# Design review: a nanobody against the RamQ ferredoxin domain

The target was the 2Fe-2S ferredoxin-type domain of RamQ, a corrinoid activation enzyme from Eubacterium limosum. The site comprised an acidic strand, the end of a helix and the loop following each. The binding verdicts rest on predicted structures, so both are computed rather than measured.

Target sequence: MRVLFPLLEEEIDVSQESLVSDVCASIGLPLNLVCGGKGRCKKCLVNVKENGEMKEVLACQYSVSDGMEIYASREQ

Starting nanobody: EVQVVESGGGLVQPGGSLRLSCAASGFTYPADRIAYAWYRQAPGNQHERVAIIYTDTISSYRDSVKGRFTISRDNAKNTGYLQMNSLKSEDTAVYYCATQAQISGGRWSDEEYWGQGTQVTVSS

Predicted starting complex, target first:
Amino acid sequence: MRVLFPLLEEEIDVSQESLVSDVCASIGLPLNLVCGGKGRCKKCLVNVKENGEMKEVLACQYSVSDGMEIYASREQ
Amino acid sequence: EVQVVESGGGLVQPGGSLRLSCAASGFTYPADRIAYAWYRQAPGNQHERVAIIYTDTISSYRDSVKGRFTISRDNAKNTGYLQMNSLKSEDTAVYYCATQAQISGGRWSDEEYWGQGTQVTVSS
Repeated sequence: MRVLFPLLEEEIDVSQESLVSDVCASIGLPLNLVCGGKGRCKKCLVNVKENGEMKEVLACQYSVSDGMEIYASREQ
Repeated sequence: EVQVVESGGGLVQPGGSLRLSCAASGFTYPADRIAYAWYRQAPGNQHERVAIIYTDTISSYRDSVKGRFTISRDNAKNTGYLQMNSLKSEDTAVYYCATQAQISGGRWSDEEYWGQGTQVTVSS
């Protein structure tokens, strides 16, 4: 499946079901995951575009899909 | 000491296939933290990244090689691979393997290690 990072101008191939947070961490993006994937603190919120719809999701609890755009950057 | 050695280049006709290998040794990080990137440079041009593998399931390709090239790695052998199919004359270049360790917190090491390159020539 294809996962797009428009702010980085990157297209990432992901060959298995993966969380948004796992893909981001694998390519070296500094995401704030202070809640440990439990979703209580909402500090892992990230904007994604899926099927033409922009939405804000918990990266630690949301799976990537084919053609998903993840609006994360390397900026702190 | 980190050493990176490419192999598998050669002369091939258009439409042919080659498999490049990148043998890496001497890293102090676990093998599953080693990213392998393939770059290429034709005479008179700047180098360009062809593909990178971050993990066994996460990789990226240059648009011009998508569907033709496949990057992979074998962590037990500390080796990265680039399978090149449907080769075209514009793929002719010296191919370089660059390696880099992913450190904790989603950061990359500043140390990037390069091989000496392997020539790929696509000519009828």

Numbering runs sequentially along each chain, not by an antibody scheme, and residues are the binder's unless marked as the target's. Initially, CDR2 lay along the target strand and against the helix, while framework residues R49 and K66 formed salt bridges with target E10 and E11.

## 1. T57H, S59T and W108F

Per the model, T57H, S59T and W108F probably impaired recognition severely, and the starting design remained the current lead. T57 and S59 had made backbone hydrogen bonds with target S15 and D13, while W108 grazed target S26–G28. The variant could not be placed reliably, leaving the loss unexplained.

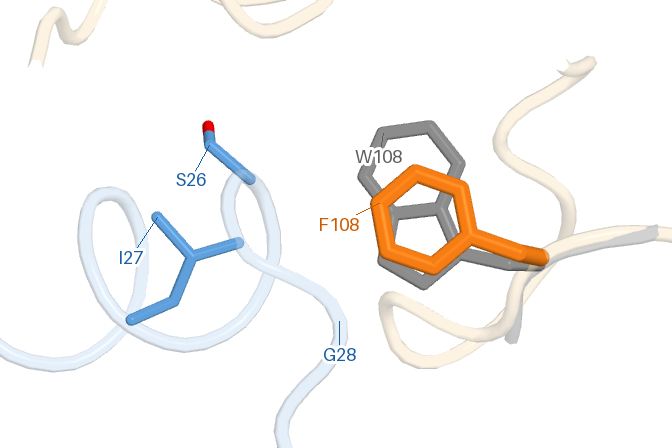
W108F is overlaid on the earlier pose, with the old side chain gray, the new orange, and target S26, I27 and G28 blue. Throughout, dashed lines are the polar contacts of just the one model drawn; the description keeps to bonds found in a majority of the models.

## 2. A35P, T57H and W108F

The A35P, T57H and W108F variant was predicted to bind tighter and became the current lead. H57 kept the backbone pairing and added hydrogen bonds to target S15 and Q16, polar partners suited to imidazole. F108 settled against target I27 and G28, S60 reached target I12, and position 35 stayed off the interface. No change was isolated, and the contrast with round 1 showed how much accompanying changes could matter.

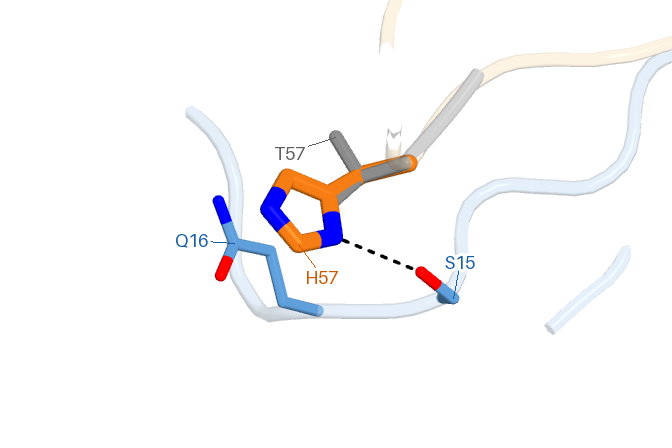
T57H is shown beside target S15 and Q16.

## 3. G105L, R107M and F108I

With G105L, R107M and F108I, modelled binding got worse, and the changes were dropped. The pose shifted, and although S60 gained a hydrogen bond to target E10, none of the new CDR3 residues held a steady contact. Losing R107 against target P30 and the flat F108 ring against target I27 and G28 plausibly contributed.

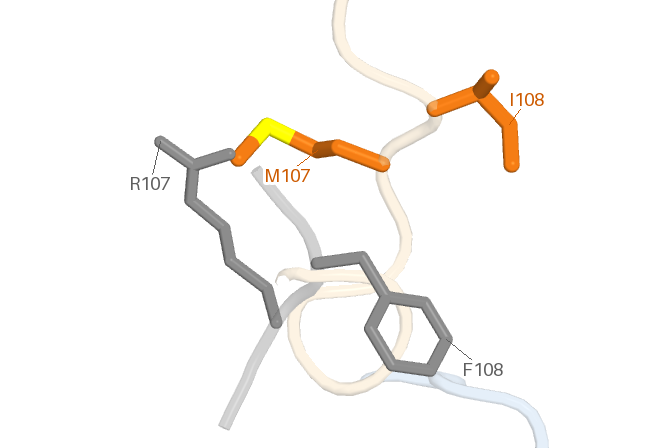
F108I and R107M are shown with the old binder overlaid on the new pose and no target residue close enough to draw.

## 4. D56E, H57L and R107K

D56E, H57L and R107K were predicted to reduce affinity relative to the current lead, which was kept. K107 still met target P30, and position 56 remained peripheral. L57 retained backbone bonding to target S15 and rested on target Q16, but leucine's side chain cannot hydrogen-bond, a likely cost beside this polar loop.

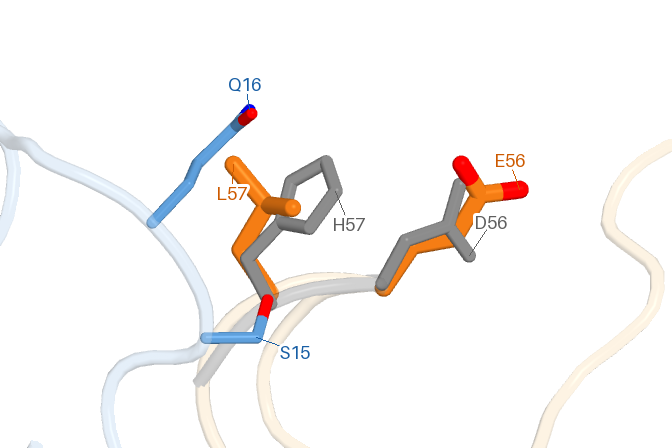
H57L and D56E are shown with target S15 and Q16.

## 5. D56E and S59T

When D56E and S59T were modelled, the complex was stabilized, and both were carried forward. Contacts did not explain the gain: E56 still only brushed target S15, and T59 kept the backbone bond to target D13. Threonine's preference for strands may have helped, although S59T had also been part of the round 1 loss.

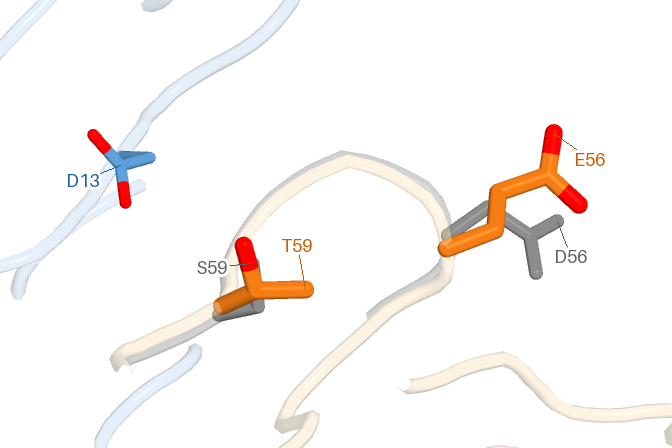
S59T and D56E are shown with target D13.

## 6. Y54V and F108G

Had Y54V and F108G been adopted, the target was expected to be held far more weakly. Both rings had leaned on target I27, and F108 also covered target G28. No dependable pose emerged, possibly because the smaller residues left this hydrophobic patch uncovered.

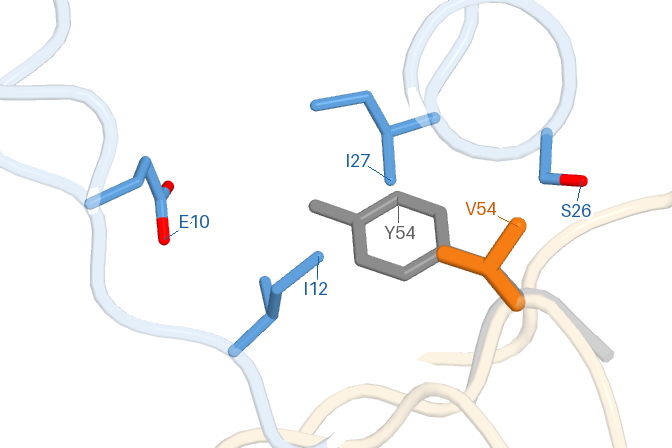
Y54V is overlaid on the earlier pose near target E10, I12, S26 and I27.

## 7. H57T and I103E

Per the model, H57T and I103E probably left recognition about the same, so the current lead stood. T57 kept backbone bonding to target S15 but lost histidine's additional hydrogen bonds to target S15 and Q16. Position 103 made no lasting contact either way, so whether E103 offset that loss was unclear.

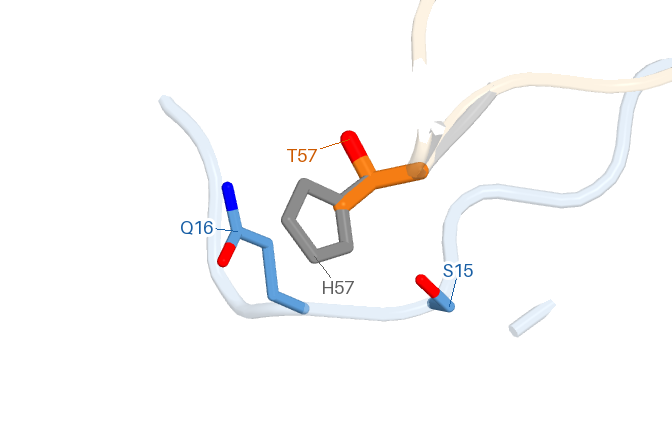
H57T is shown beside target S15 and Q16.

## 8. P35R and R107Q

The P35R and R107Q variant was predicted to bind about as well as the current lead and was not retained. Q107 still lay against target P30, suggesting that this contact needed no charge, and position 35 remained off the interface. Elsewhere, Q102 gained a hydrogen bond to the target A25 backbone, while I58 lost touch with target I12 and V14.

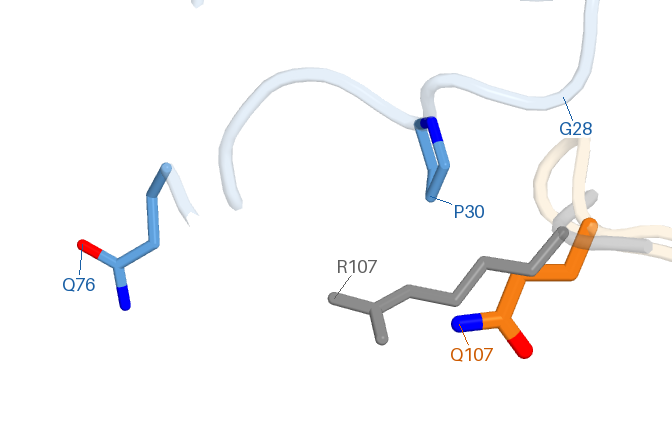
R107Q is shown with target G28, P30 and Q76.

## 9. I58H and F108Y

With I58H and F108Y, computed binding stayed roughly where it was, and the current lead was kept. H58 gave up target I12 but hydrogen-bonded to target S18 and S26. Y108 preserved the ring contacts and bonded to the target S26 backbone. These gains may have been offset by the cost of desolvating polar groups, or by D63 approaching the like-charged target E11.

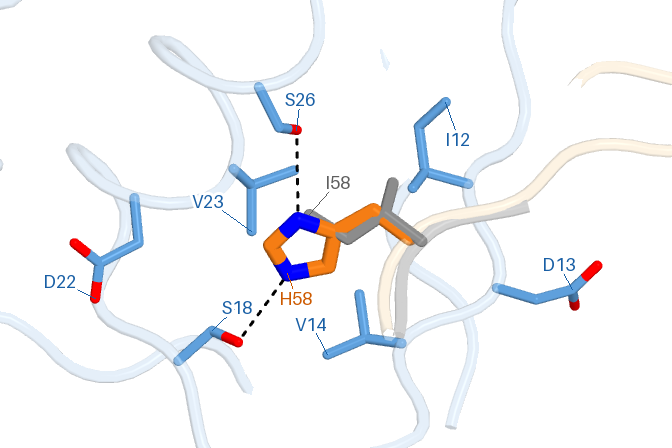
I58H is shown among target I12, V14, S18, V23 and S26.

## 10. E56D and H57T

E56D and H57T were predicted to reduce affinity and were discarded. Position 56 remained marginal to target S15, while T57 again lacked histidine's side-chain bonds. Since H57T had been tolerated alongside I103E, either the shorter D56 mattered here or E103 had compensated there.

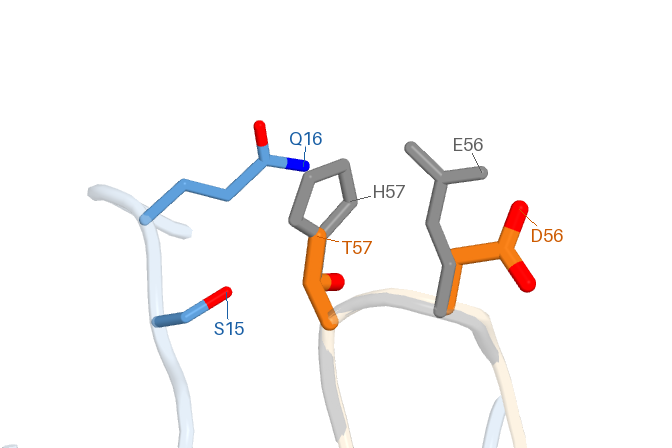
H57T and E56D are shown with target S15 and Q16.

## 11. H57Y, T59M and F108E

When H57Y, T59M and F108E were modelled, the complex was destabilized, and the current lead stood. Y57 still hydrogen-bonded to target Q16, and M59 added packing against target D13. However, E108 lost target I27 and G28, and I58 slipped from target I12. Offering a carboxylate to a nonpolar patch was a plausible cause.

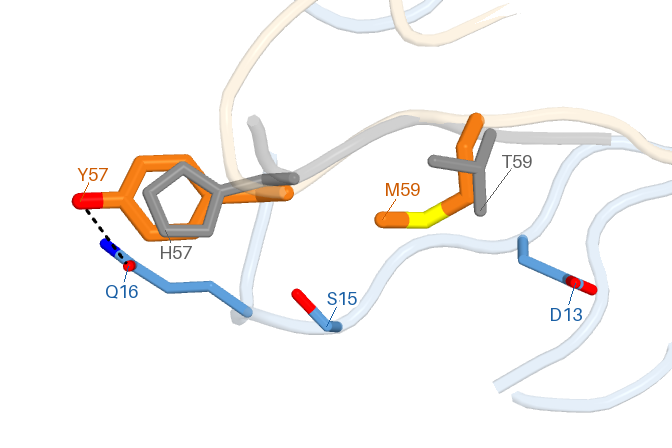
H57Y and T59M are shown with target D13, S15 and Q16.

## 12. I58V, Q100T and Q102K

With I58V, Q100T and Q102K, the target was expected to be held more tightly, and this variant became the current lead. The smaller V58 kept target I12 and exchanged target V14 and V23 for target S26. Neither T100 nor K102 made steady contact, but R107 reached target R74, so a CDR3 adjustment may have contributed.

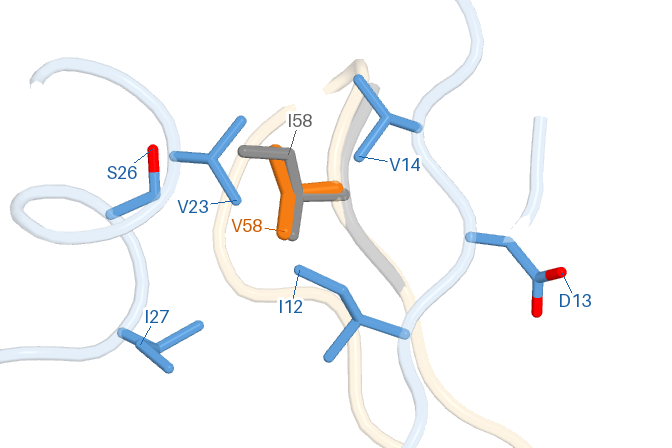
I58V is shown among target I12, V14, V23 and S26.

## 13. H57V, G105L and S109G

Per the model, H57V, G105L and S109G probably impaired recognition, and none was kept. V57 preserved the backbone pairing but offered no polar side chain to target S15 and Q16. L105 lost glycine's backbone bond to target I27 and only skimmed target G28. Either loss could have mattered, while position 109 stayed out of contact.

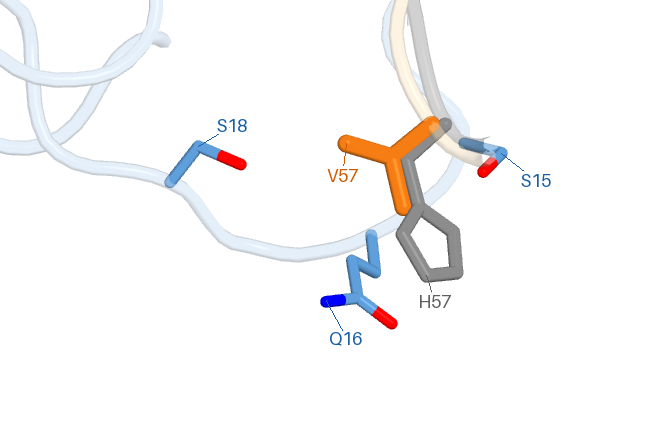
H57V is shown with target S15, Q16 and S18.

## 14. V58I and S104G

The V58I and S104G variant was predicted to bind more weakly and was set aside. I58 touched target I12 but lost target S26, and G104 lost the backbone hydrogen bond to target R74. This fitted a preference for valine at 58, although a more flexible CDR3 could also explain it.

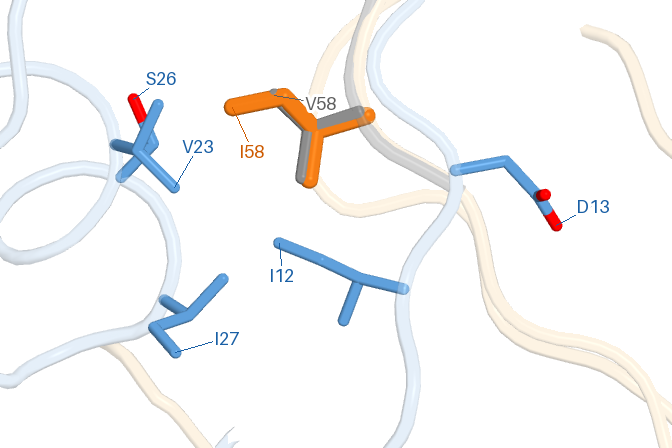
V58I is shown near target I12, V23, S26 and I27.

## 15. H57T, V58T and G106Y

With H57T, V58T and G106Y, modelled binding got far worse, leaving the current lead in place. T58 kept its packing and added a hydrogen bond to target S26, but T57 lacked histidine's polar contacts. Y106 traded a backbone bond with target I27 for contact with target P30, and R107 left target R74. A bulky residue at 106 may have distorted the loop.

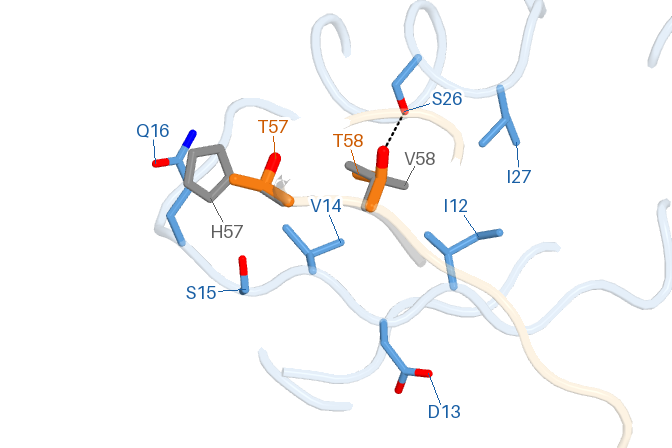
H57T and V58T are shown with target I12, S15, Q16 and S26.

## 16. H57T and G105L

H57T and G105L were predicted to reduce affinity and were not adopted. L105 nestled against target L8 and L29, with backbone bonds to target I27 and G28. Those contacts apparently did not compensate for losing histidine's side-chain bonds and the contact between R107 and target R74.

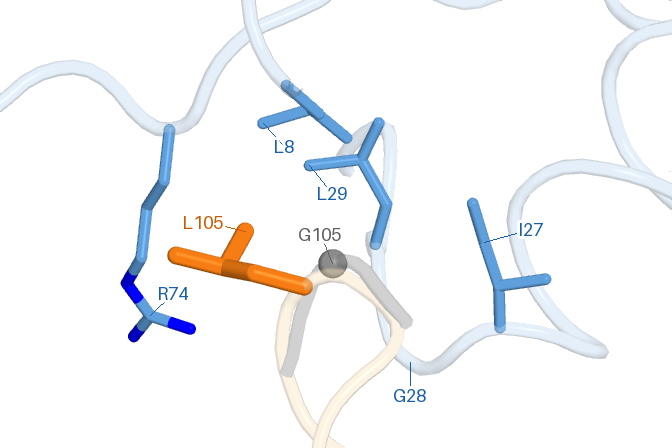
G105L is shown with target L8, I27, G28, L29 and R74.

## 17. P35R and Y61S

When P35R and Y61S were modelled, the complex was stabilized, and both entered the current lead. R35 made no steady contact and S61, like tyrosine, only grazed target D13, so the benefit was probably indirect. K66 gained a salt bridge to target D13, and K102 engaged target A25 and S26, although S60 left target I12 and R107 left target R74.

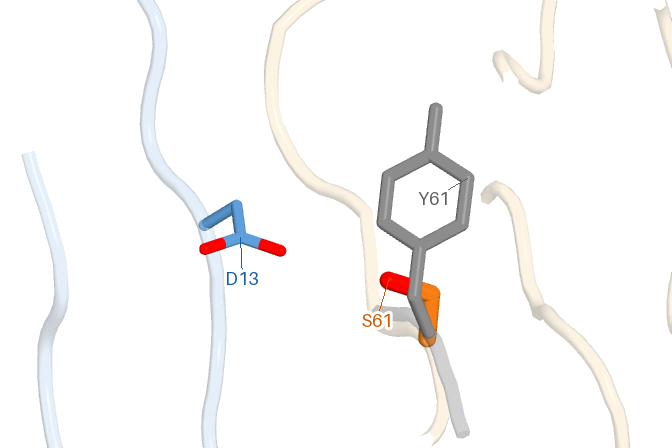
Y61S is shown beside target D13.

## 18. Y54L and G105V

Had Y54L and G105V been adopted, the predicted hold on the target would have been far weaker. Y54 had covered target S26 and I27, while G105 brushed target P30. The variant had no reliable pose, echoing round 6 and suggesting that the Y54 ring mattered, though neither round changed it alone.

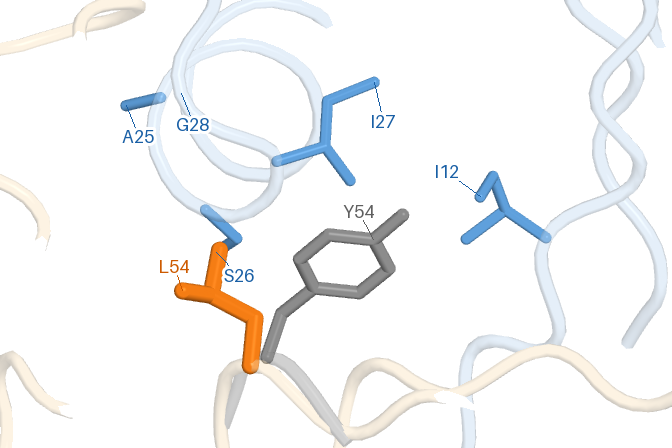
Y54L is overlaid on the earlier pose near target I12 and A25–G28.

## The resulting design and what the target favored

The best design came from round 17. It carried A35R, D56E, T57H, I58V, S59T, Y61S, Q100T, Q102K and W108F, and was predicted to bind far better than the start, with a confidently modelled interface.

Final sequence: EVQVVESGGGLVQPGGSLRLSCAASGFTYPADRIRYAWYRQAPGNQHERVAIIYTEHVTSSRDSVKGRFTISRDNAKNTGYLQMNSLKSEDTAVYYCATTAKISGGRFSDEEYWGQGTQVTVSS

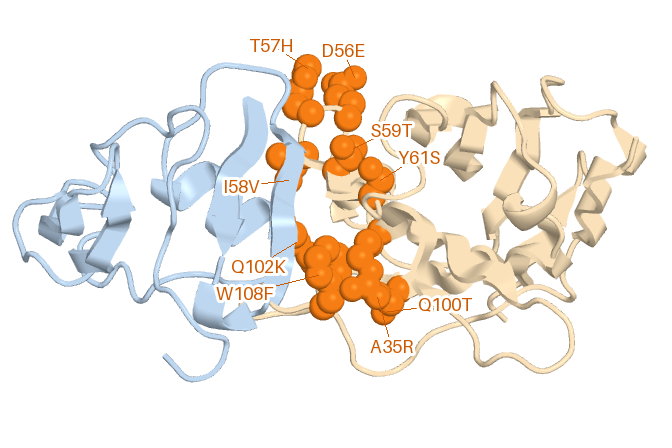
The final complex is shown with the target pale blue, the binder pale orange and side chains that differ from the start as orange spheres.

The predictions favored a CDR2 paired by its backbone with target D13 and S15, with histidine at 57 for the polar loop, compact valine at 58 against the helix, and the E56 and T59 combination. Basic R49 and K66 complemented the acidic target strand. Aromatic rings at 54 and 108 covered target I27, flanked by K102 at target A25 and S26 and the long R107 side chain at target P30.

Variants that removed either ring, put aliphatic residues at 57 or enlarged the glycines at 105 or 106 were consistently disfavored, and added hydrogen bonds did not guarantee a predicted gain. Because every round combined changes, these preferences for single positions remain inferences.